# Changes to an antibody Fv modeled against NusG

NusG is a bacterial transcription termination and antitermination protein. The site considered here combined a largely hydrophobic patch of strands and loops with a neighboring helix and several charged side chains.

Target sequence: MSKWYAVCTLPGREEKVGLELQNRINSKSMQDVITNVFIPTEEVMEIRRGEKRIVKRNLFPGYILVKMKWSEEGRLLIKETSGTIKFAGSNNEPAPLEDDEVEKILQVVEKRREKPQSKSVFEKGERVKIIEGPFVSLEGIVGELNPEKGKLQVMISIFGRETPVELECWQVESI

Starting Fv: VH: QVQLVQSGAEVKKPGASVKVSCKASGYTDPNYEVHWVRQAPGQGLEWMGEIYFLVNLINYNEKFKSRVTMTRDTSTSTVYMELSSLRSEDTAVYYCARRDPYSNDYLWGQGTTVTVSS VL: DIQMTQSPSSLSASVGDRVTITCRASQGISYGLAWYQQKPGKAPKLLIYSASTLQTGVPSRFSGSGSGTDFTFTISSLQPEDIATYYCQQLYPSPRTFGQGTKLEIK

Structure prediction before any mutation:
Amino acid sequence: MSKWYAVCTLPGREEKVGLELQNRINSKSMQDVITNVFIPTEEVMEIRRGEKRIVKRNLFPGYILVKMKWSEEGRLLIKETSGTIKFAGSNNEPAPLEDDEVEKILQVVEKRREKPQSKSVFEKGERVKIIEGPFVSLEGIVGELNPEKGKLQVMISIFGRETPVELECWQVESI
Amino acid sequence: QVQLVQSGAEVKKPGASVKVSCKASGYTDPNYEVHWVRQAPGQGLEWMGEIYFLVNLINYNEKFKSRVTMTRDTSTSTVYMELSSLRSEDTAVYYCARRDPYSNDYLWGQGTTVTVSS
Amino acid sequence: DIQMTQSPSSLSASVGDRVTITCRASQGISYGLAWYQQKPGKAPKLLIYSASTLQTGVPSRFSGSGSGTDFTFTISSLQPEDIATYYCQQLYPSPRTFGQGTKLEIK
């Protein structure tokens, strides 16, 4: 029965290792044993000097996911691939991911490809400047955050009154 | 502000187990990794393992020979580290640390002192 | 497992001095090394990852170099706020081993 396993690599080497692994699977005709090589990524909105950019980042830096029937042949192919270190878990007991855990990963990847999020950029109480939308150029204080939906609340002053406004994370930048 | 709040200090006898909790307070993205690091009195840092919160992806330091178990409870935003078969050399401050995936900085808990004495 | 040996274990220097700390891995770890600063009573702070990449917000007086087994951390001009203990950590396969630390003091 095929299960998902995490394979450790150096952070930043995941794509290169994944490509090499796929090439070795193909050249040794092991597609029936190792059926998938998957490197989960997310798209993140960054704001620099008023410019928004979408960058692609690994969800699990230093890991690639492989779906395989556990076998000595498959294990050796992966171990012998340049850039792999070990299977995640214990040395003697690789810990497969459950199918529902992998489904969560796939849902996160699909959701964030459609709606990139700004992650770890803002904290409650932080001063920000609005760079897009009807409130552009106003400054405010970050209130409640909803990073799952890519949103935050900013307290701004309108006619001398503090007013909460819900914004997308990409509409603001830190001051 | 996001903070990691750890459970309180523990005093244990040799052979017992201890379970330290680490709760994220405030908002957090569910995709983060939590590391457990300990520091014995007057000593350096020792990495114990890591667990991802989004999924149960775990990697242990083999030095502990399965004495350490890491779990998470997604409903309470809490990660646990349990260390069994305690010895006097396990006396240390135990930290949880969440890695910020974009800045690569760590958000550290306040530490939990575990004292193992007879 | 991979052992990380830092040198020296302690160091005293004056403000403005160049400070160098080394870290040696018992096996090749390519560029999989990080440097941390820990001030008394505080949690560690990441300064450098991938041997030489400065973390965002870290002053440029900090630098790192090396690959394979031999790594160097440098403070180009020591400042009073740099009093701390410094650790290397290898990020290659489990365990992610720390060095034993280098305590830095100002004369």

Structures were modeled, and every verdict on binding was a prediction from a computed interface score, with nothing measured. HC and LC mark the binder's heavy and light chains, each numbered sequentially; unprefixed residues belong to NusG. Each variant was built on the best design so far, the reference, and its changes were discarded unless stated otherwise.

## HC P30S, HC L57N and LC S94D

This variant was expected to be a much weaker binder than the starting Fv and could not be placed reliably. HC L57 had rested against A6, F60 and Y63, a patch that probably suited polar asparagine poorly, although the other changes may have contributed.

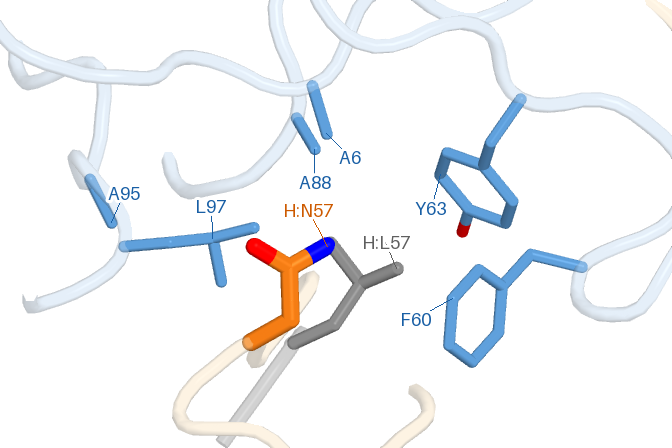
HC L57N is overlaid on the earlier pose near A6, F60 and Y63, with the old side chain gray, the new orange and target residues blue. Here and below, any dashes link polar atoms that lie close in one sampled model; the text counts only contacts that most of the models share.

## HC Y27K, HC D29Y, HC N31K and HC Y52V

By the score, these changes left the design about level. Salt bridges from HC D29 to R112 and K119 disappeared, and HC K31 sat near the like-charged R57. HC V52 still met F60 and Y63, while a shifted pose added nonpolar contacts that may have compensated.

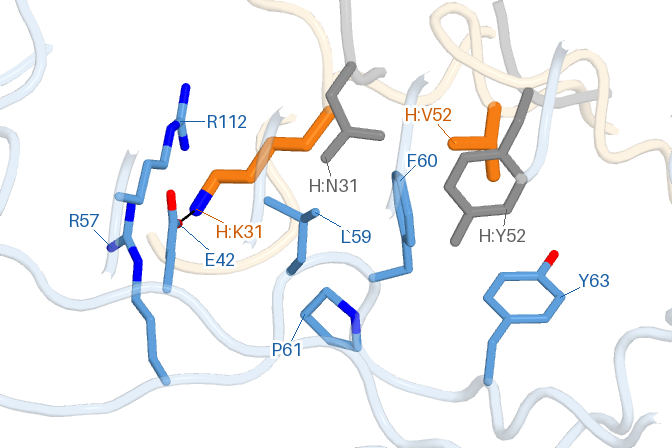
HC N31K and HC Y52V are shown with R57, L59, F60 and Y63.

## HC D100E, LC L91P and LC S94N

The result was far inferior by the score, with no dependable pose. LC S94 had lain against K86, and LC L91 had grazed L10 and P11. Proline may have distorted this light-chain loop, but its effect was not isolated.

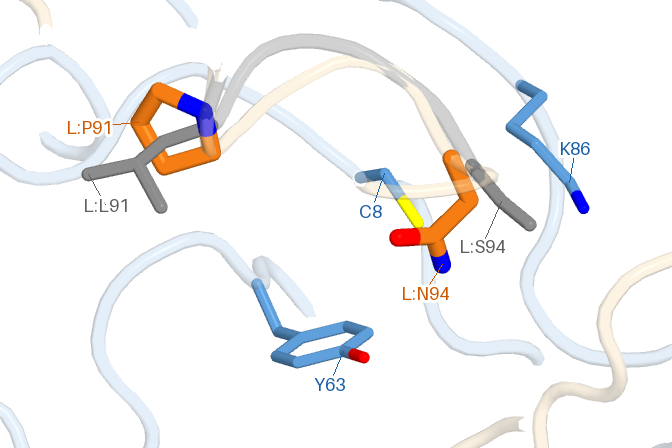
LC S94N and LC L91P are overlaid on the earlier pose with C8, Y63 and K86.

## HC N59D and LC P93R

A much weaker binder was expected from this pair, and its placement was uncertain. HC N59 had lightly touched C8, Y63, K86, A88 and G89, whereas LC P93 had no lasting contact. Partly burying a charged aspartate there may have been costly.

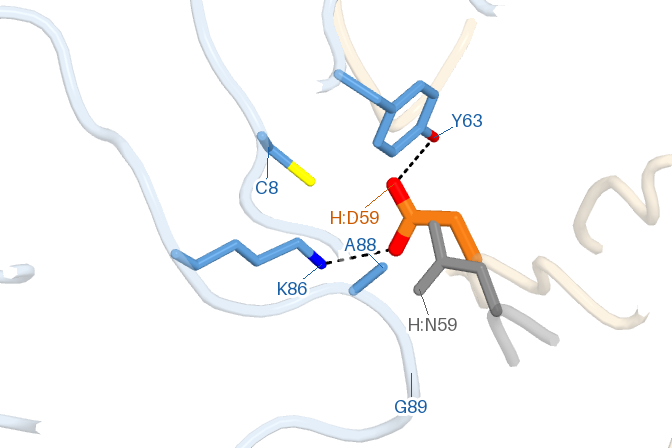
HC N59D is shown among C8, Y63, K86, A88 and G89.

## HC Y27V, HC D29G, HC L57I and LC P93I

This set proved far inferior by the score and yielded no reliable complex. It removed the HC Y27 ring that had met P147 and the HC D29 charge that had paired with R112 and K119. An earlier variant had tolerated losing those contacts, so they alone did not explain the decline.

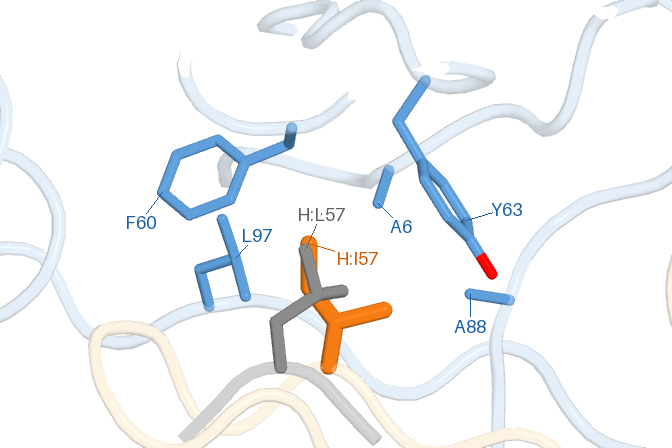
HC L57I is shown beside A6, F60, Y63 and L97.

## HC E33Q, HC N56P, HC D100E and LC P93I

The variant was expected to be a stronger binder and became the reference. LC I93 reached I85, adding a hydrophobic contact that proline had lacked. HC P56 lay against E101 in place of a backbone hydrogen bond, HC Q33 brushed Y63, and HC E100 made no steady contact.

The pose shifted, bringing HC L54 to F60, HC L57 to L97 and HC P101 to P61, while HC Y102 left V44 and K119. Better nonpolar packing plausibly explained the joint gain.

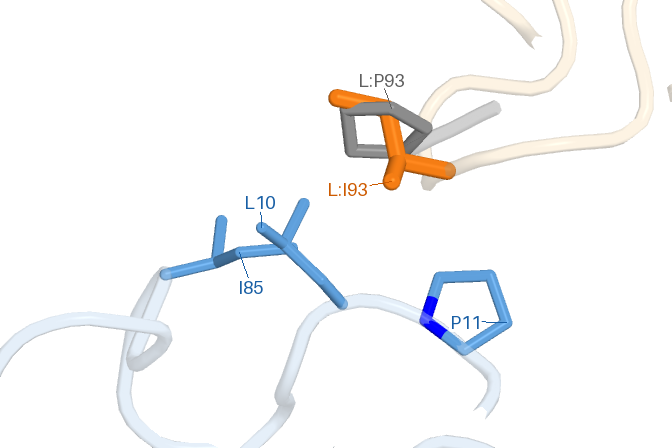
LC P93I is shown near L10, P11 and I85, with the old binder overlaid on the new pose.

## HC Y52Q, HC L57I and LC Y92L

Superior by the score, this combination was carried forward. HC I57 kept Y63 and L97 and exchanged F60 for A6. HC Q52 only skimmed F60 and Y63, and LC L92 retained L10 but lost P11, suggesting that neither tyrosine was essential. HC L57I had also appeared in a much poorer variant, which showed the risk of judging one change by its group.

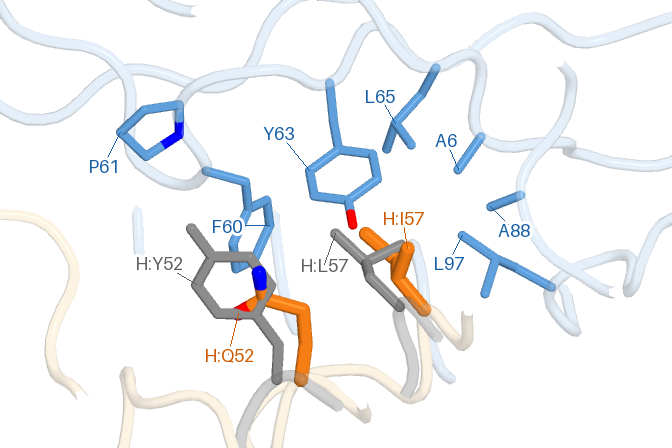
HC L57I and HC Y52Q are shown with A6, F60, Y63 and L97.

## HC N31Y and HC V55E

These changes gave a much weaker expected binder that could not be positioned with confidence. HC V55 had nestled among F60, L97, E101 and I105, where glutamate would probably face both burial and charge repulsion. Tyrosine also removed the HC N31 amide, at a position that had hydrogen-bonded to the L59 backbone.

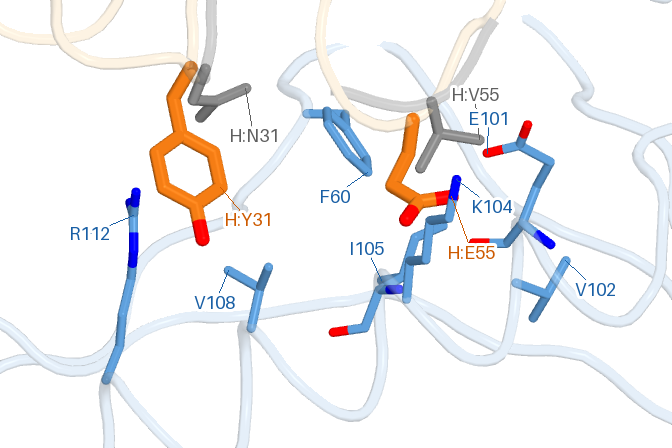
HC V55E and HC N31Y are overlaid on the earlier pose with F60, E101 and I105.

## HC D29Y, LC I93T and LC S94N

The score rated this variant inferior. In a shifted pose, HC Y29 met Q117 and S120 but gave up the R112 salt bridge. LC T93 loosened the contact with I85, and LC N94 remained marginal at K86. The new packing apparently did not repay the losses.

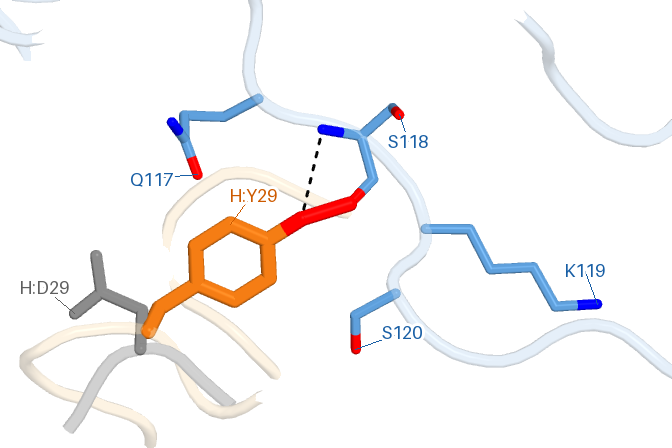
HC D29Y is shown near Q117 and S120, with the old binder overlaid on the new pose.

## HC Y27W, HC P56G, HC Y102R and LC L54D

This design was expected to be a far weaker binder. HC W27 found a new patch around L152, and HC R102 paired with E42. However, the pose moved, and HC P56 packing with E101, HC Y102 packing with P61 and the HC D29 bridge to R112 were lost. Those contacts may have mattered more than their replacements.

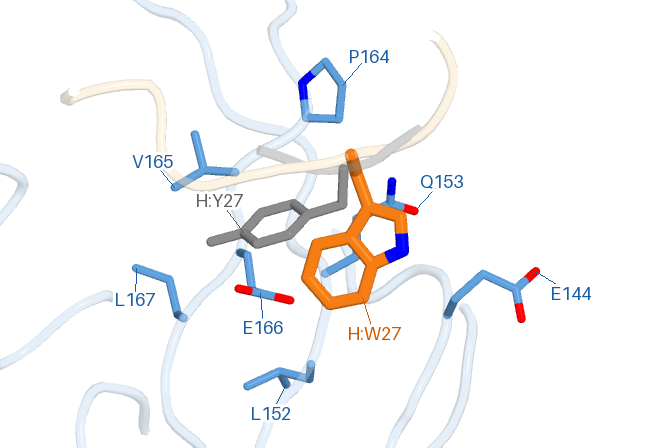
HC Y27W is shown near E144, L152, Q153 and E166, with the old binder overlaid on the new pose.

## LC T56S and LC L92I

Predicted binding was essentially unchanged. LC I92 only grazed L10 and P11, where leucine had sat firmly against L10, suggesting some tolerance of shape. LC S56, like the threonine before it, had no stable partner.

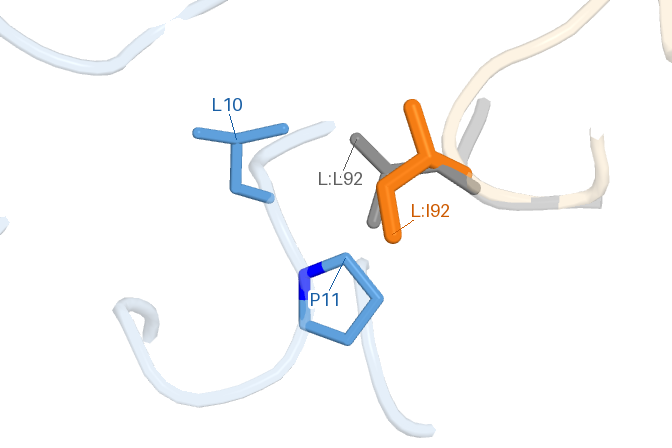
LC L92I is shown beside L10 and P11.

## HC N104G, HC Y106L and LC Q55H

The variant was comparable to the reference by the score. None of the original residues had steadily engaged NusG. A faint HC G104 contact with E123 and a regained bridge from HC D29 to K119 brought no evident benefit.

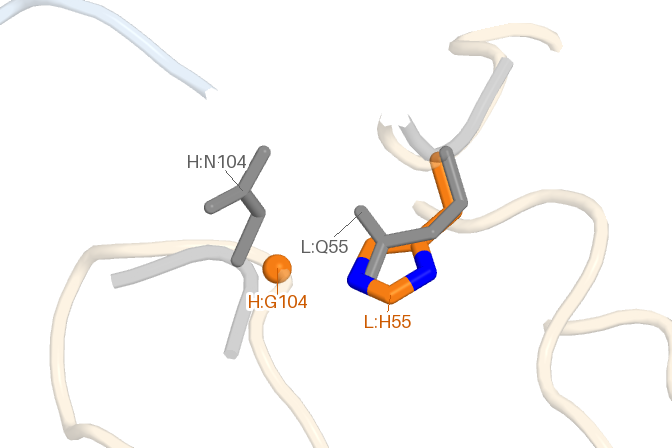
LC Q55H and HC N104G are shown with the old binder overlaid on the new pose and no target residue close enough to draw.

## HC L54I, HC Y102K and LC L54T

By the score, this trio was far inferior. HC I54 kept V108 but lost F60. HC Y102 had lain against R57 and P61 and hydrogen-bonded to the N58 backbone, whereas lysine scarcely reached E42 and R57 in the shifted pose. Either loss could have mattered; LC T54 had no steady contact.

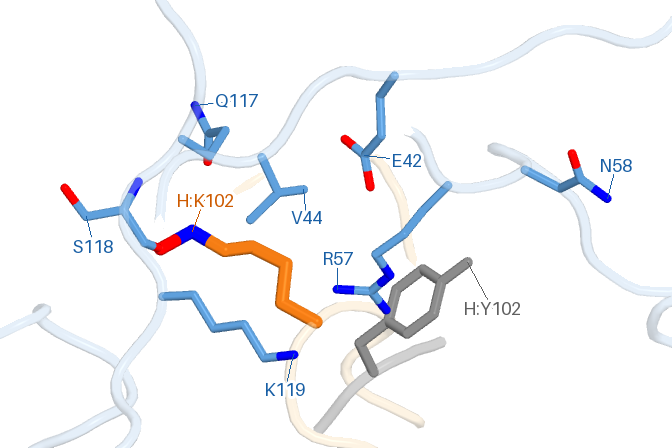
HC Y102K is shown with E42, R57 and N58.

## HC V34I and HC D105K

A stronger binder was expected, and both changes entered the reference. Neither position steadily touched NusG before or after. Although LC L92 gained packing with P11, the contacts did not clearly explain the improvement.

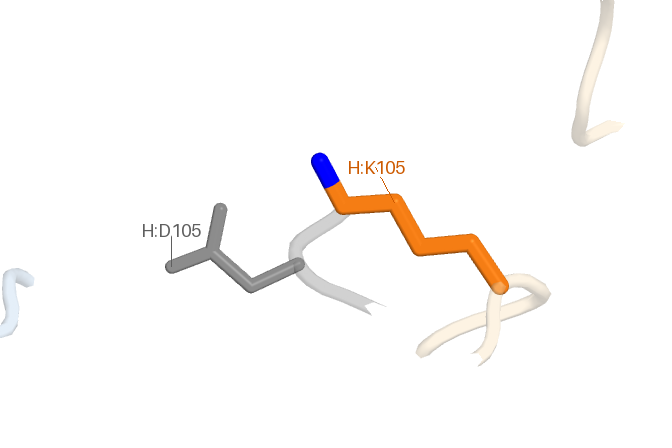
HC D105K is shown with the old binder overlaid on the new pose and no target residue within drawing range.

## HC D29T and HC N31L

This pair was inferior by the score. HC T29 lost the R112 salt bridge, and HC L31 replaced a hydrogen bond to the L59 backbone with packing. Contacts with F60, G89 and P11 also lapsed elsewhere, and the losses seemingly outweighed any relief of repulsion from E42.

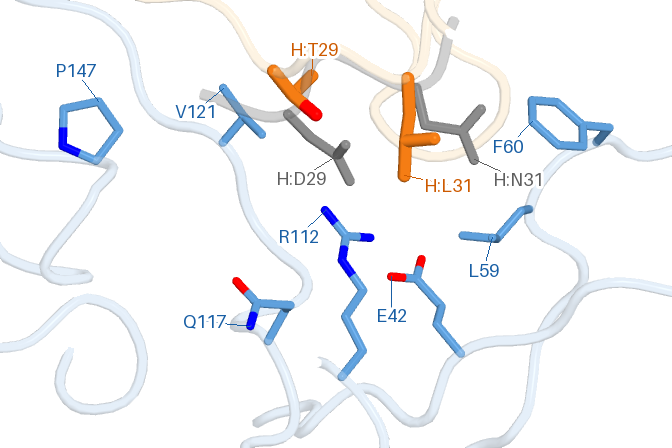
HC N31L and HC D29T are shown with E42, L59 and R112.

## HC V55I, HC Y102R and HC K105D

The variant was expected to be a weaker binder. HC I55 added contacts with E101 and V102, but HC R102 traded the tyrosine's interactions for an E42 salt bridge close to the positive R112. That trade, or the reversal of HC D105K, may have caused the decline.

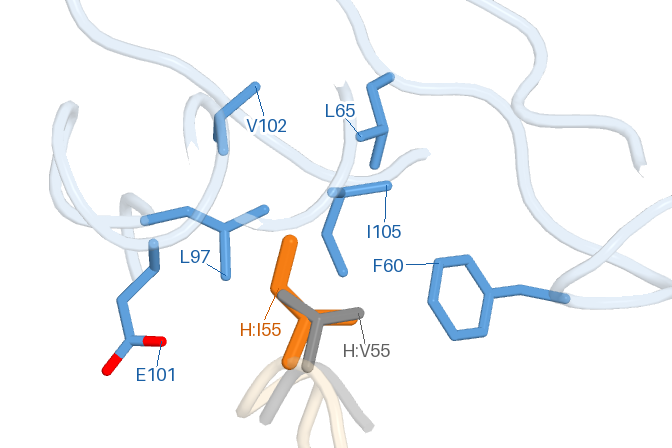
HC V55I is shown among F60, L97, E101, V102 and I105.

## HC T28Y, HC I57V and LC S94W

These changes were far inferior by the score. The smaller HC V57 lost F60, LC W94 pressed against C8 and Y63, and HC Y28 only brushed P147. The backbone hydrogen bond between HC Y60 and target G89 also vanished, possibly because tryptophan crowded the area.

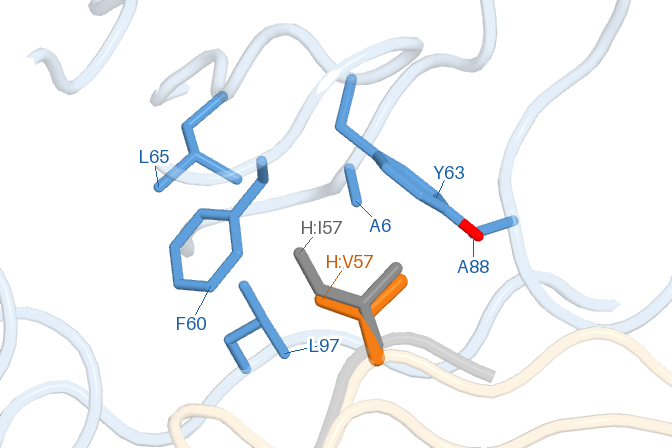
HC I57V is shown with A6, F60, Y63 and L97.

## The resulting design and what NusG favored

The best design carried HC E33Q, HC V34I, HC Y52Q, HC N56P, HC L57I, HC D100E, HC D105K, LC Y92L and LC P93I. It was expected to be a much stronger binder than the start, and its interface was modeled with confidence.

Final Fv: VH: QVQLVQSGAEVKKPGASVKVSCKASGYTDPNYQIHWVRQAPGQGLEWMGEIQFLVPIINYNEKFKSRVTMTRDTSTSTVYMELSSLRSEDTAVYYCARREPYSNKYLWGQGTTVTVSS VL: DIQMTQSPSSLSASVGDRVTITCRASQGISYGLAWYQQKPGKAPKLLIYSASTLQTGVPSRFSGSGSGTDFTFTISSLQPEDIATYYCQQLLISPRTFGQGTKLEIK

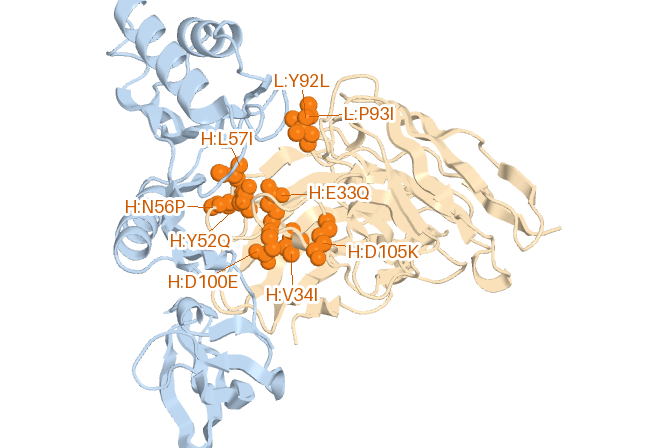
The final complex is shown with NusG pale blue, the binder pale orange and changed side chains as orange spheres.

The predictions favored a nonpolar run of HC L54, HC V55, HC P56 and HC I57 over the surface around F60, Y63, L97 and I105. Beside it, HC I58, HC N59 and HC Y60 hydrogen-bonded to the G89 backbone, and HC E50 and HC N59 to Y63. Around this core, they favored acidic HC D29 opposite R112, basic HC R72 opposite E101, polar HC N31 at L59, aromatic HC Y102 against R57 and P61, and aliphatic LC L92 near L10.

They disfavored polar or acidic residues in the nonpolar run, an acid replacing HC N59, a base replacing HC Y102, and every tested replacement of LC S94. Because changes always came in groups, each single-position preference remained an inference.